Client: My target is a BTB domain-containing protein from the Meloidogyne incognita group, possibly just one domain of it: MMNSMGRKYEDNEDRLRILKKSFIKMFEKETLADFVIKIDDETINTHRCVLAQNSEVFKRMLGQNMIEAKIGEIKIVDCSIDCFRAMLEFFYSGEIEINTFEKLGEDLYAIADKYEVVTLKEVCEQYMAMSIKFFAISFV

My starting design is a nanobody, numbered sequentially along its chain: QVQLQESGGGLVQAGGSLRLSCAASGSLGSFYLWTWYRQAPGKQREWVATMTRKGAKFYASSVEGRFTLSRDNAKNTVYLQMNSLKPEDTAVYYCNLYQSSVDYWGQGTQVTVSS

A model of the two together, with the target as the first chain:
Amino acid sequence: MMNSMGRKYEDNEDRLRILKKSFIKMFEKETLADFVIKIDDETINTHRCVLAQNSEVFKRMLGQNMIEAKIGEIKIVDCSIDCFRAMLEFFYSGEIEINTFEKLGEDLYAIADKYEVVTLKEVCEQYMAMSIKFFAISFV
Amino acid sequence: QVQLQESGGGLVQAGGSLRLSCAASGSLGSFYLWTWYRQAPGKQREWVATMTRKGAKFYASSVEGRFTLSRDNAKNTVYLQMNSLKPEDTAVYYCNLYQSSVDYWGQGTQVTVSS
Repeated sequence: MMNSMGRKYEDNEDRLRILKKSFIKMFEKETLADFVIKIDDETINTHRCVLAQNSEVFKRMLGQNMIEAKIGEIKIVDCSIDCFRAMLEFFYSGEIEINTFEKLGEDLYAIADKYEVVTLKEVCEQYMAMSIKFFAISFV
Repeated sequence: QVQLQESGGGLVQAGGSLRLSCAASGSLGSFYLWTWYRQAPGKQREWVATMTRKGAKFYASSVEGRFTLSRDNAKNTVYLQMNSLKPEDTAVYYCNLYQSSVDYWGQGTQVTVSS
């Protein structure tokens, strides 16, 4: 009985893993990339549909008749490349590595708030809540 | 309803500065974007800069480093500080506010940069 339920659960996890791997590969290989993010003389190739699906700010900006939307690039002036790349990777994978939270957590929260990325903001809040619990337990 | 009023345009020599203002009357919602556009005679309207409700700022490559957005939330006003102006910046500048799936437009303010 548990094995039957566990087997179905494992099949769903395998499907999720395959989907995540596919989206991560699309980002890593820049498959049909159609948009460029410029930060500090560096660039990241990405996808308009991924940006628009994950941020109401980018959804509006990319849906307008802006020149940057036509030429397929935008410059980011208020975020580090490491922080922006971490947010982009989250758009494809749905995950942020724990080491990334440790280094960039406050900056990730700030960019998620600025770009109105609700899902990343919630993930950052959950991480901060777990860190507070762990810290408080360690001091008791 | 929101009404927008631009001000601060004028005639300036190349290398000079101007500050444009856009004041909104009416209620601002929980999601909105302030945008400056410009249109020179005989040309299509061109995006210049956007500021989000949460303060993220984006600039067209032709103005980045020369133009700066700021705001006064108490006055519901956004500003565009334009430095190192070039004759190519000559246009009517329009303020746009996007909220609740509606675009609100000002009447525009003329900026003329002489060589």

How does it sit?

Consultant: The structures and binding changes here are a model's predictions, not observations. The binder's CDR2 lies against target Val57, Met61, Ile74, Ile76 and Tyr115, reaching to Asp113 and Lys114. CDR1 and CDR3 meet target Arg60, and framework residues touch target Glu68 and Lys75.

Client: Binder Phe31 rests on target Glu56 and Glu116, Ala56 touches Lys114, Tyr59 grazes Glu68, and Asp103 forms a salt bridge with Arg60. With F31I+A56S+Y59F+D103G, would binding suffer?

Consultant: Yes, predicted binding suffers badly, and no reliable pose emerges. Losing an aromatic ring and a salt bridge could both matter, but no single swap can be blamed.

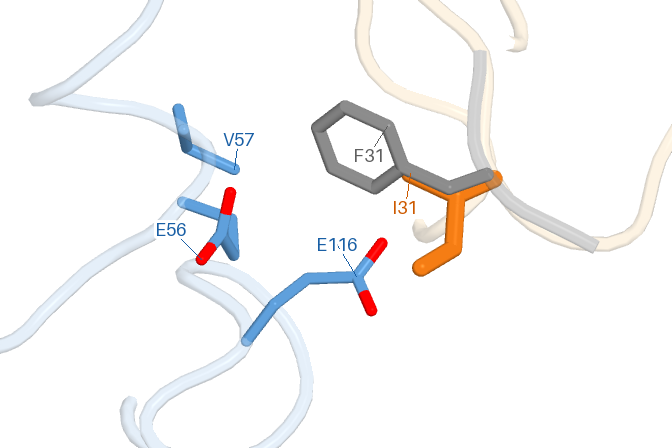
F31I overlaid on the earlier pose near target Glu56, Val57 and Glu116, with the old side chain gray, the new orange and target residues blue. These views use one predicted model apiece and draw its polar contacts as dashes; the description keeps to bonds found in a majority of the models.

Client: Binder Leu33 lies against target Arg60, and binder Phe58 against Val57, Met61, Ile74, Ile76 and Tyr115. True or false: L33E+F58I would boost affinity.

Consultant: True, predicted affinity rises greatly, making this the current lead. Glu33 forms a salt bridge with Arg60, while Ile58 keeps the greasy patch except Val57. Binder Tyr59 gains a backbone hydrogen bond to target Lys75 and contact with Val77, and Ala56 reaches Tyr115, though Phe31 leaves Glu56. Charge pairing and a closer CDR2 fit may both contribute.

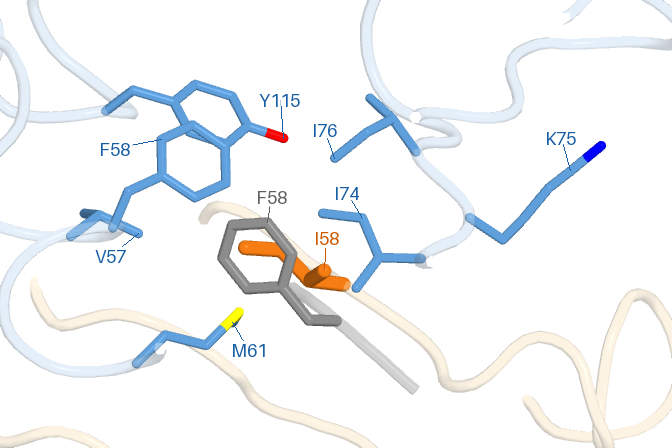
F58I among target Val57, Met61, Ile74, Ile76 and Tyr115.

Client: Binder Lys54 pairs with target Asp113 and touches Lys114, while Tyr98 leans on Arg60. Could K54Y+Y98Q give a tighter hold?

Consultant: No, the modelled hold is far looser, with no dependable placement. A positive charge and an aromatic contact disappear together, and either loss could be responsible.

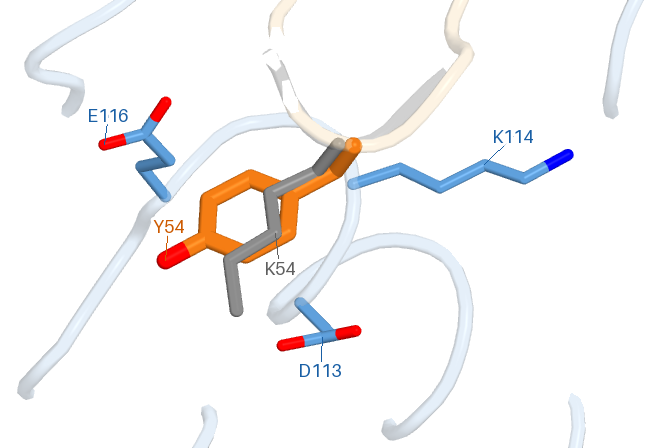
K54Y overlaid on the earlier pose near target Asp113, Lys114 and Glu116.

Client: Binder Glu33 and Asp103 both pair with target Arg60, Asn96 brushes it, and Thr52 touches Val57. Does E33R+T52S+N96K+D103G undermine the current lead?

Consultant: Yes, severely in the prediction, which finds no convincing pose. Removing two acids and adding two bases around an arginine probably turns attraction into repulsion.

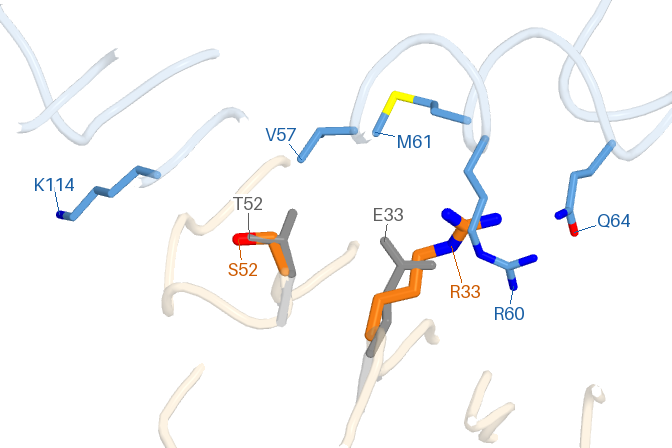
E33R+T52S overlaid on the earlier pose near target Val57, Arg60 and Met61.

Client: Take binder Glu33 alone, with its bridge to target Arg60. Would binding suffer with E33K?

Consultant: Yes, computed binding falls steeply and the pose becomes uncertain. This one charge reversal is enough, presumably because lysine both breaks the bridge and repels Arg60.

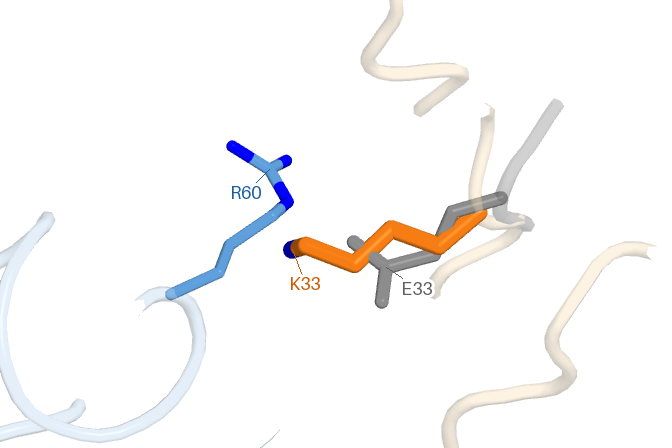
E33K overlaid on the earlier pose beside target Arg60.

Client: Binder Lys57 has a backbone hydrogen bond with target Asp78. True or false: K57L would raise affinity.

Consultant: True, predicted affinity goes up, and K57L joins the current lead. Leu57 keeps the same bond, so the contacts don't explain the gain. The lysine's charge appears unnecessary here.

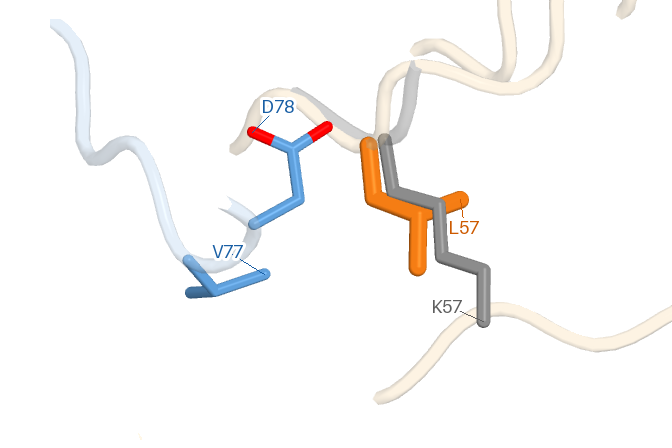
K57L beside target Val77 and Asp78.

Client: Binder Tyr59 bonds backbone to backbone with target Lys75 and rests on Val77. Could Y59R tighten the hold?

Consultant: No, the expected hold is much looser, without a trustworthy pose. Arginine could make the same backbone bond, so the likelier trouble is losing the ring against Val77 or bringing positive charge near Lys75.

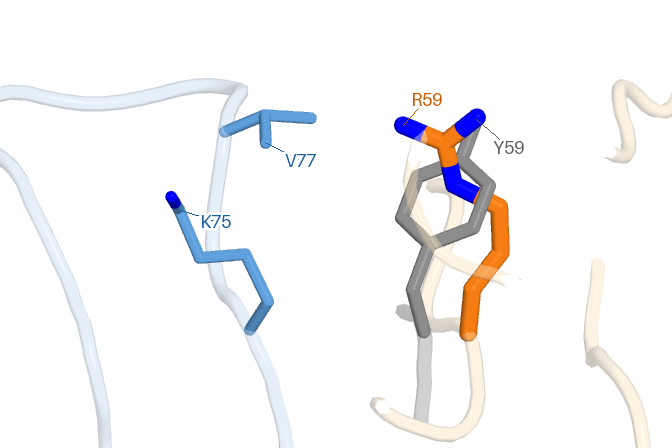
Y59R beside target Lys75 and Val77.

Client: Binder Gly29 and Ser101 have no lasting contacts, Glu33 pairs with target Arg60, and Ile58 fills the patch around Met61 and Ile74. Does G29S+E33R+I58L+S101G undermine the current lead?

Consultant: Yes, the model puts it far behind and cannot place it reliably. Given the E33K result, Arg33 facing Arg60 is the main suspect, which leaves Leu58 unjudged.

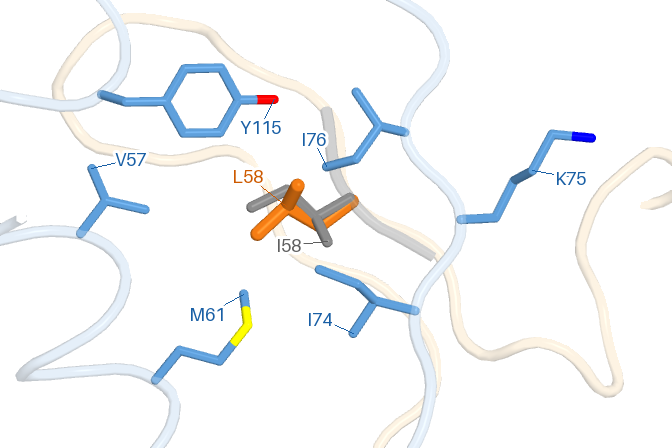
I58L overlaid on the earlier pose among target Met61, Ile74, Ile76 and Tyr115.

Client: Binder Lys54 bridges to target Asp113 and lies along Lys114 and Glu116. Would K54Y alone hurt binding?

Consultant: Yes, predicted binding drops sharply, with no settled pose. Tyrosine is bulky and uncharged, probably a poor substitute for a flexible base between acidic residues. This swap could account for the K54Y+Y98Q result by itself.

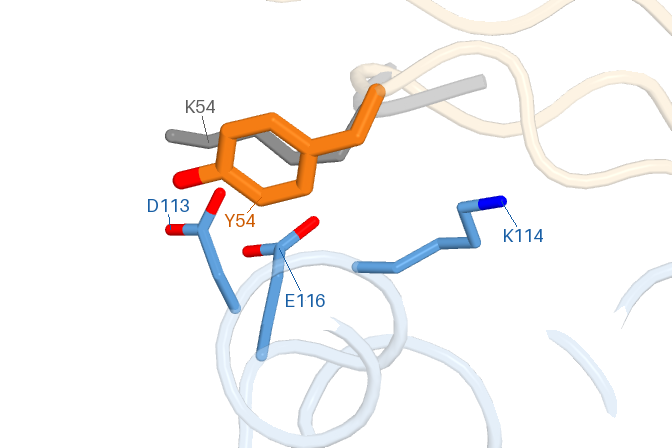
K54Y overlaid on the earlier pose beside target Asp113, Lys114 and Glu116.

Client: Binder Gly55 only skims target Asp78 and Lys114. True or false: G55D would boost affinity.

Consultant: False; computed affinity stays about level, and the swap is not kept. Asp55 skims the same residues without forming a salt bridge, so it seems to sit too far out to matter.

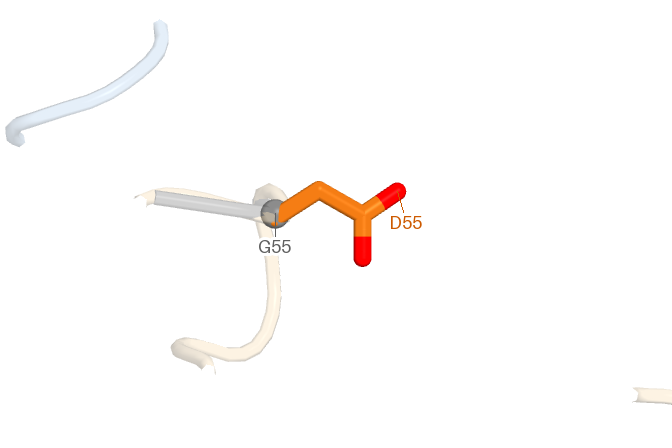
G55D, with no target residue close enough to be drawn.

Client: Binder Glu33 both touches and pairs with target Arg60. Could E33Q give a tighter hold?

Consultant: No, the predicted hold is far looser, and the placement is unclear. Glutamine has nearly glutamate's shape, which suggests that the current lead depends on the negative charge itself.

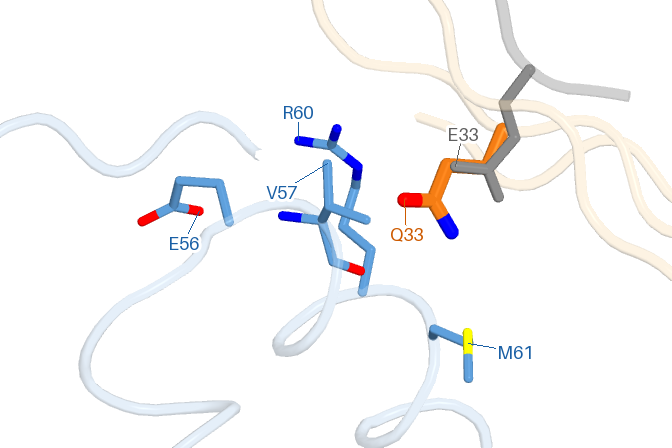
E33Q near target Glu56, Val57, Arg60 and Met61.

Client: Binder Ala56 nestles against target Lys114 and Tyr115, and Tyr98 against Arg60. Does A56S+Y98M undermine the current lead?

Consultant: Yes, heavily by prediction, leaving no credible pose. Serine may be too polar for that snug spot, or methionine may fail to replace the ring against Arg60. The pair cannot tell us which.

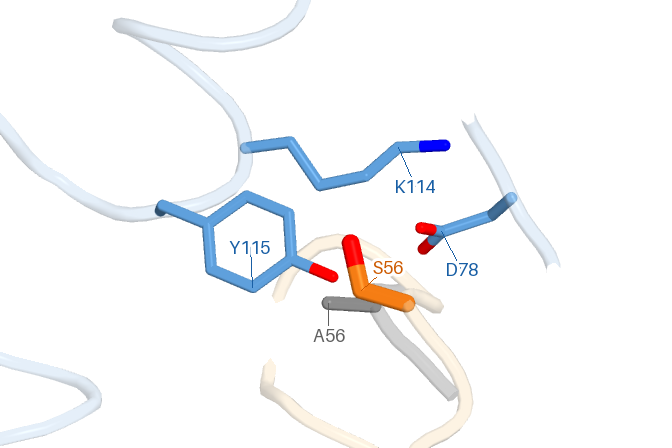
A56S overlaid on the earlier pose near target Asp78, Lys114 and Tyr115.

Client: Binder Tyr98 lies against target Arg60. With Y98E alone, would binding suffer?

Consultant: Yes, modelled binding suffers greatly, and no firm pose remains. An acid near arginine sounds attractive, but this position seems to need the broad aromatic face that an arginine can lie against.

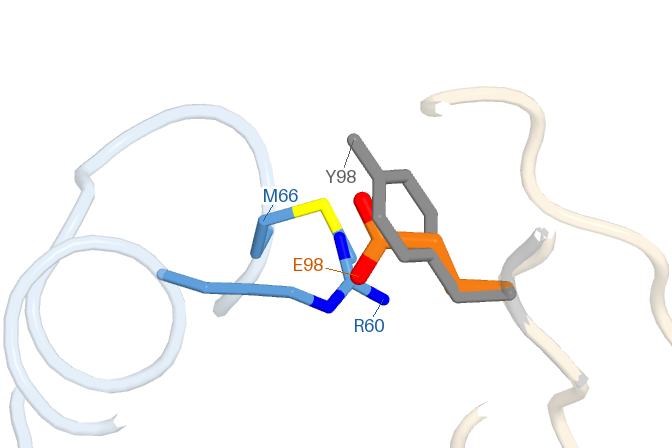
Y98E overlaid on the earlier pose near target Arg60 and Met66.

Client: Binder Gly55 skims target Asp78 and Lys114, Ala56 touches Lys114 and Tyr115, Leu57 has its backbone bond with Asp78, and Tyr98 meets Arg60. True or false: G55K+A56Q+L57F+Y98K would boost affinity.

Consultant: False; predicted affinity plunges, with no reliable pose. Three larger side chains may crowd CDR2, while Lys98 replaces a ring with a charge likely to repel Arg60. Their shares cannot be separated.

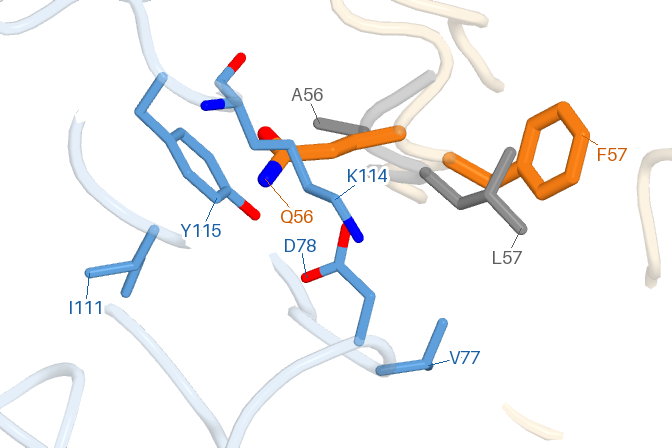
L57F+A56Q overlaid on the earlier pose near target Val77, Asp78, Lys114 and Tyr115.

Client: Binder Tyr32 has no steady contact, Thr52 touches target Val57, Arg53 pairs with Glu116, and Lys54 with Asp113. Could Y32R+T52A+R53S+K54R tighten the hold?

Consultant: Yes, the predicted hold is tighter, and all four enter the current lead. Arg54 keeps the Asp113 bridge and lies against Asp113, Lys114 and Glu116. Ala52 still touches Val57, Ser53 merely grazes Glu116, and Arg32 makes no steady contact. Binder Phe31 now meets Arg60, while Asp103 loses its bridge there. A better CDR2 fit may outweigh the lost bridges, but no swap earns individual credit.

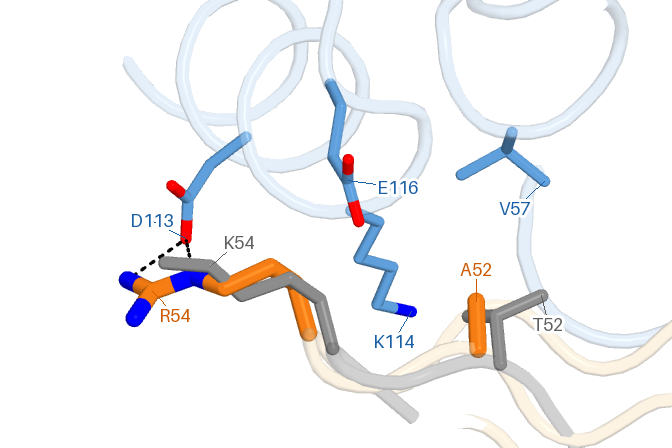
K54R+T52A near target Val57, Asp113, Lys114 and Glu116.

Client: Binder Asp103 now has no stable contact with the target. Does D103G undermine the current lead?

Consultant: No, it keeps pace in the prediction, though it is not carried forward. Gly103 makes no steady contact either, so there was probably little to lose. That does not clear this swap in earlier designs, where Asp103 reached target Arg60.

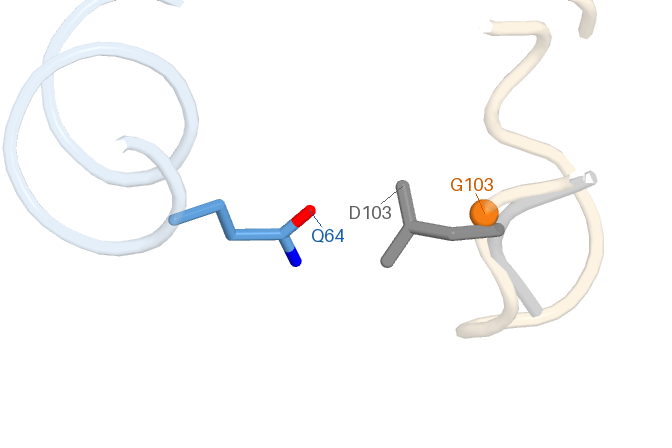
D103G near target Gln64.

Client: Binder Glu33 pairs with target Arg60, Ala52 touches Val57, Arg54 pairs with Asp113, and Ala56 meets Lys114 and Tyr115. With E33D+A52D+R54V+A56Q, would binding suffer?

Consultant: Yes, predicted binding is far weaker, and the binder sits differently. Asp33 moves to target Met66 and Ile67, and both it and Asp52 land near the like-charged Glu68. Val54 touches Met61 and Lys114, while Gln56 hydrogen-bonds to Lys114, Tyr115 and the backbone of Lys75 and Val77. These new bonds apparently cannot repay the loss of both salt bridges.

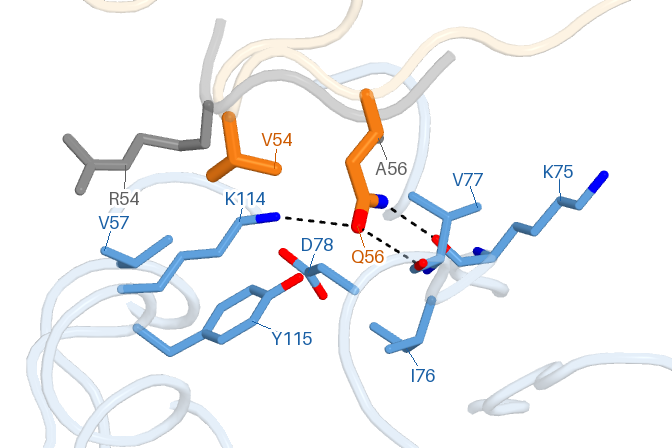
A56Q+R54V near target Val57, Lys75, Val77, Lys114 and Tyr115, with the old binder laid onto the new pose.

Client: Binder Ala52 touches target Val57, and Ser53 grazes Glu116. True or false: A52L+S53T would boost affinity.

Consultant: False; expected affinity falls a long way, and the pose is undetermined. Leucine may be too large for a space that accepts alanine or threonine, though Thr53 could contribute.

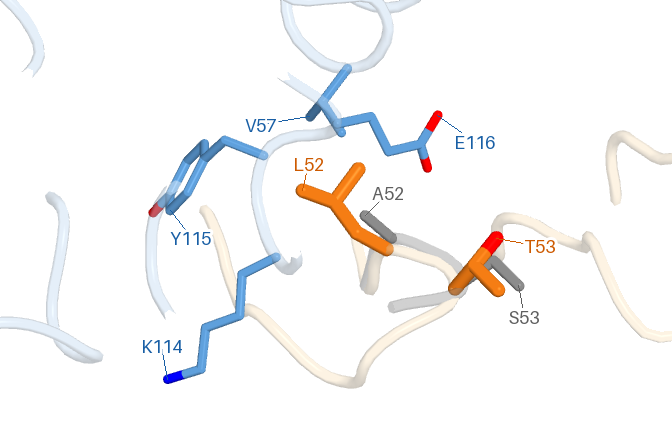
A52L+S53T overlaid on the earlier pose near target Val57, Lys114, Tyr115 and Glu116.

Client: Which design comes out best overall?

Consultant: The one carrying Y32R+L33E+T52A+R53S+K54R+K57L+F58I, with a confidently modelled interface and far better predicted binding than the start: QVQLQESGGGLVQAGGSLRLSCAASGSLGSFREWTWYRQAPGKQREWVATMASRGALIYASSVEGRFTLSRDNAKNTVYLQMNSLKPEDTAVYYCNLYQSSVDYWGQGTQVTVSS

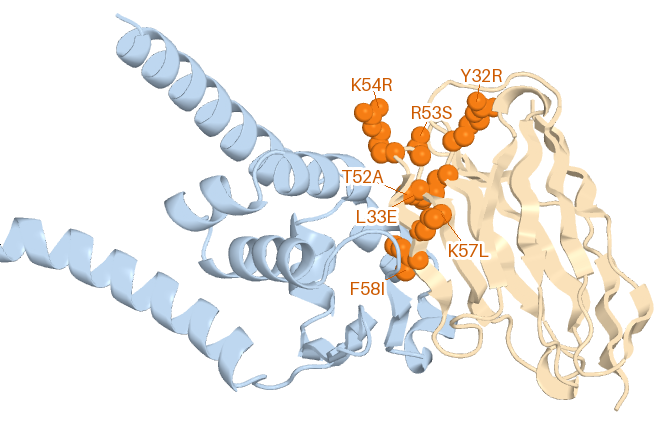
The whole final complex, with the target pale blue, the binder pale orange and side chains that differ from the start as orange spheres.

Client: What does this target want from a binder?

Consultant: The predictions favor two charge pairs flanking a greasy center. Binder Glu33 pairs with target Arg60, which also rests against the rings of Phe31 and Tyr98. A long basic residue at binder position 54, arginine or lysine, pairs with target Asp113. Between them, binder Ile58 covers target Met61, Ile74, Ile76 and Tyr115, helped by framework Trp47.

They also favor leucine over lysine at binder position 57, with its backbone bond to target Asp78, and tyrosine at 59, against Lys75 and Val77. Small residues at binder positions 52 and 56 look safest, though that evidence comes only from combined swaps. Binder Glu64 adds bridges to target Lys38 and Lys75, while positions 55 and 103 tolerate the swaps tested alone.

The predictions argue against reversing or neutralizing the charge of binder Glu33, placing tyrosine at 54 or arginine at 59, and trading the ring at 98 for an acid.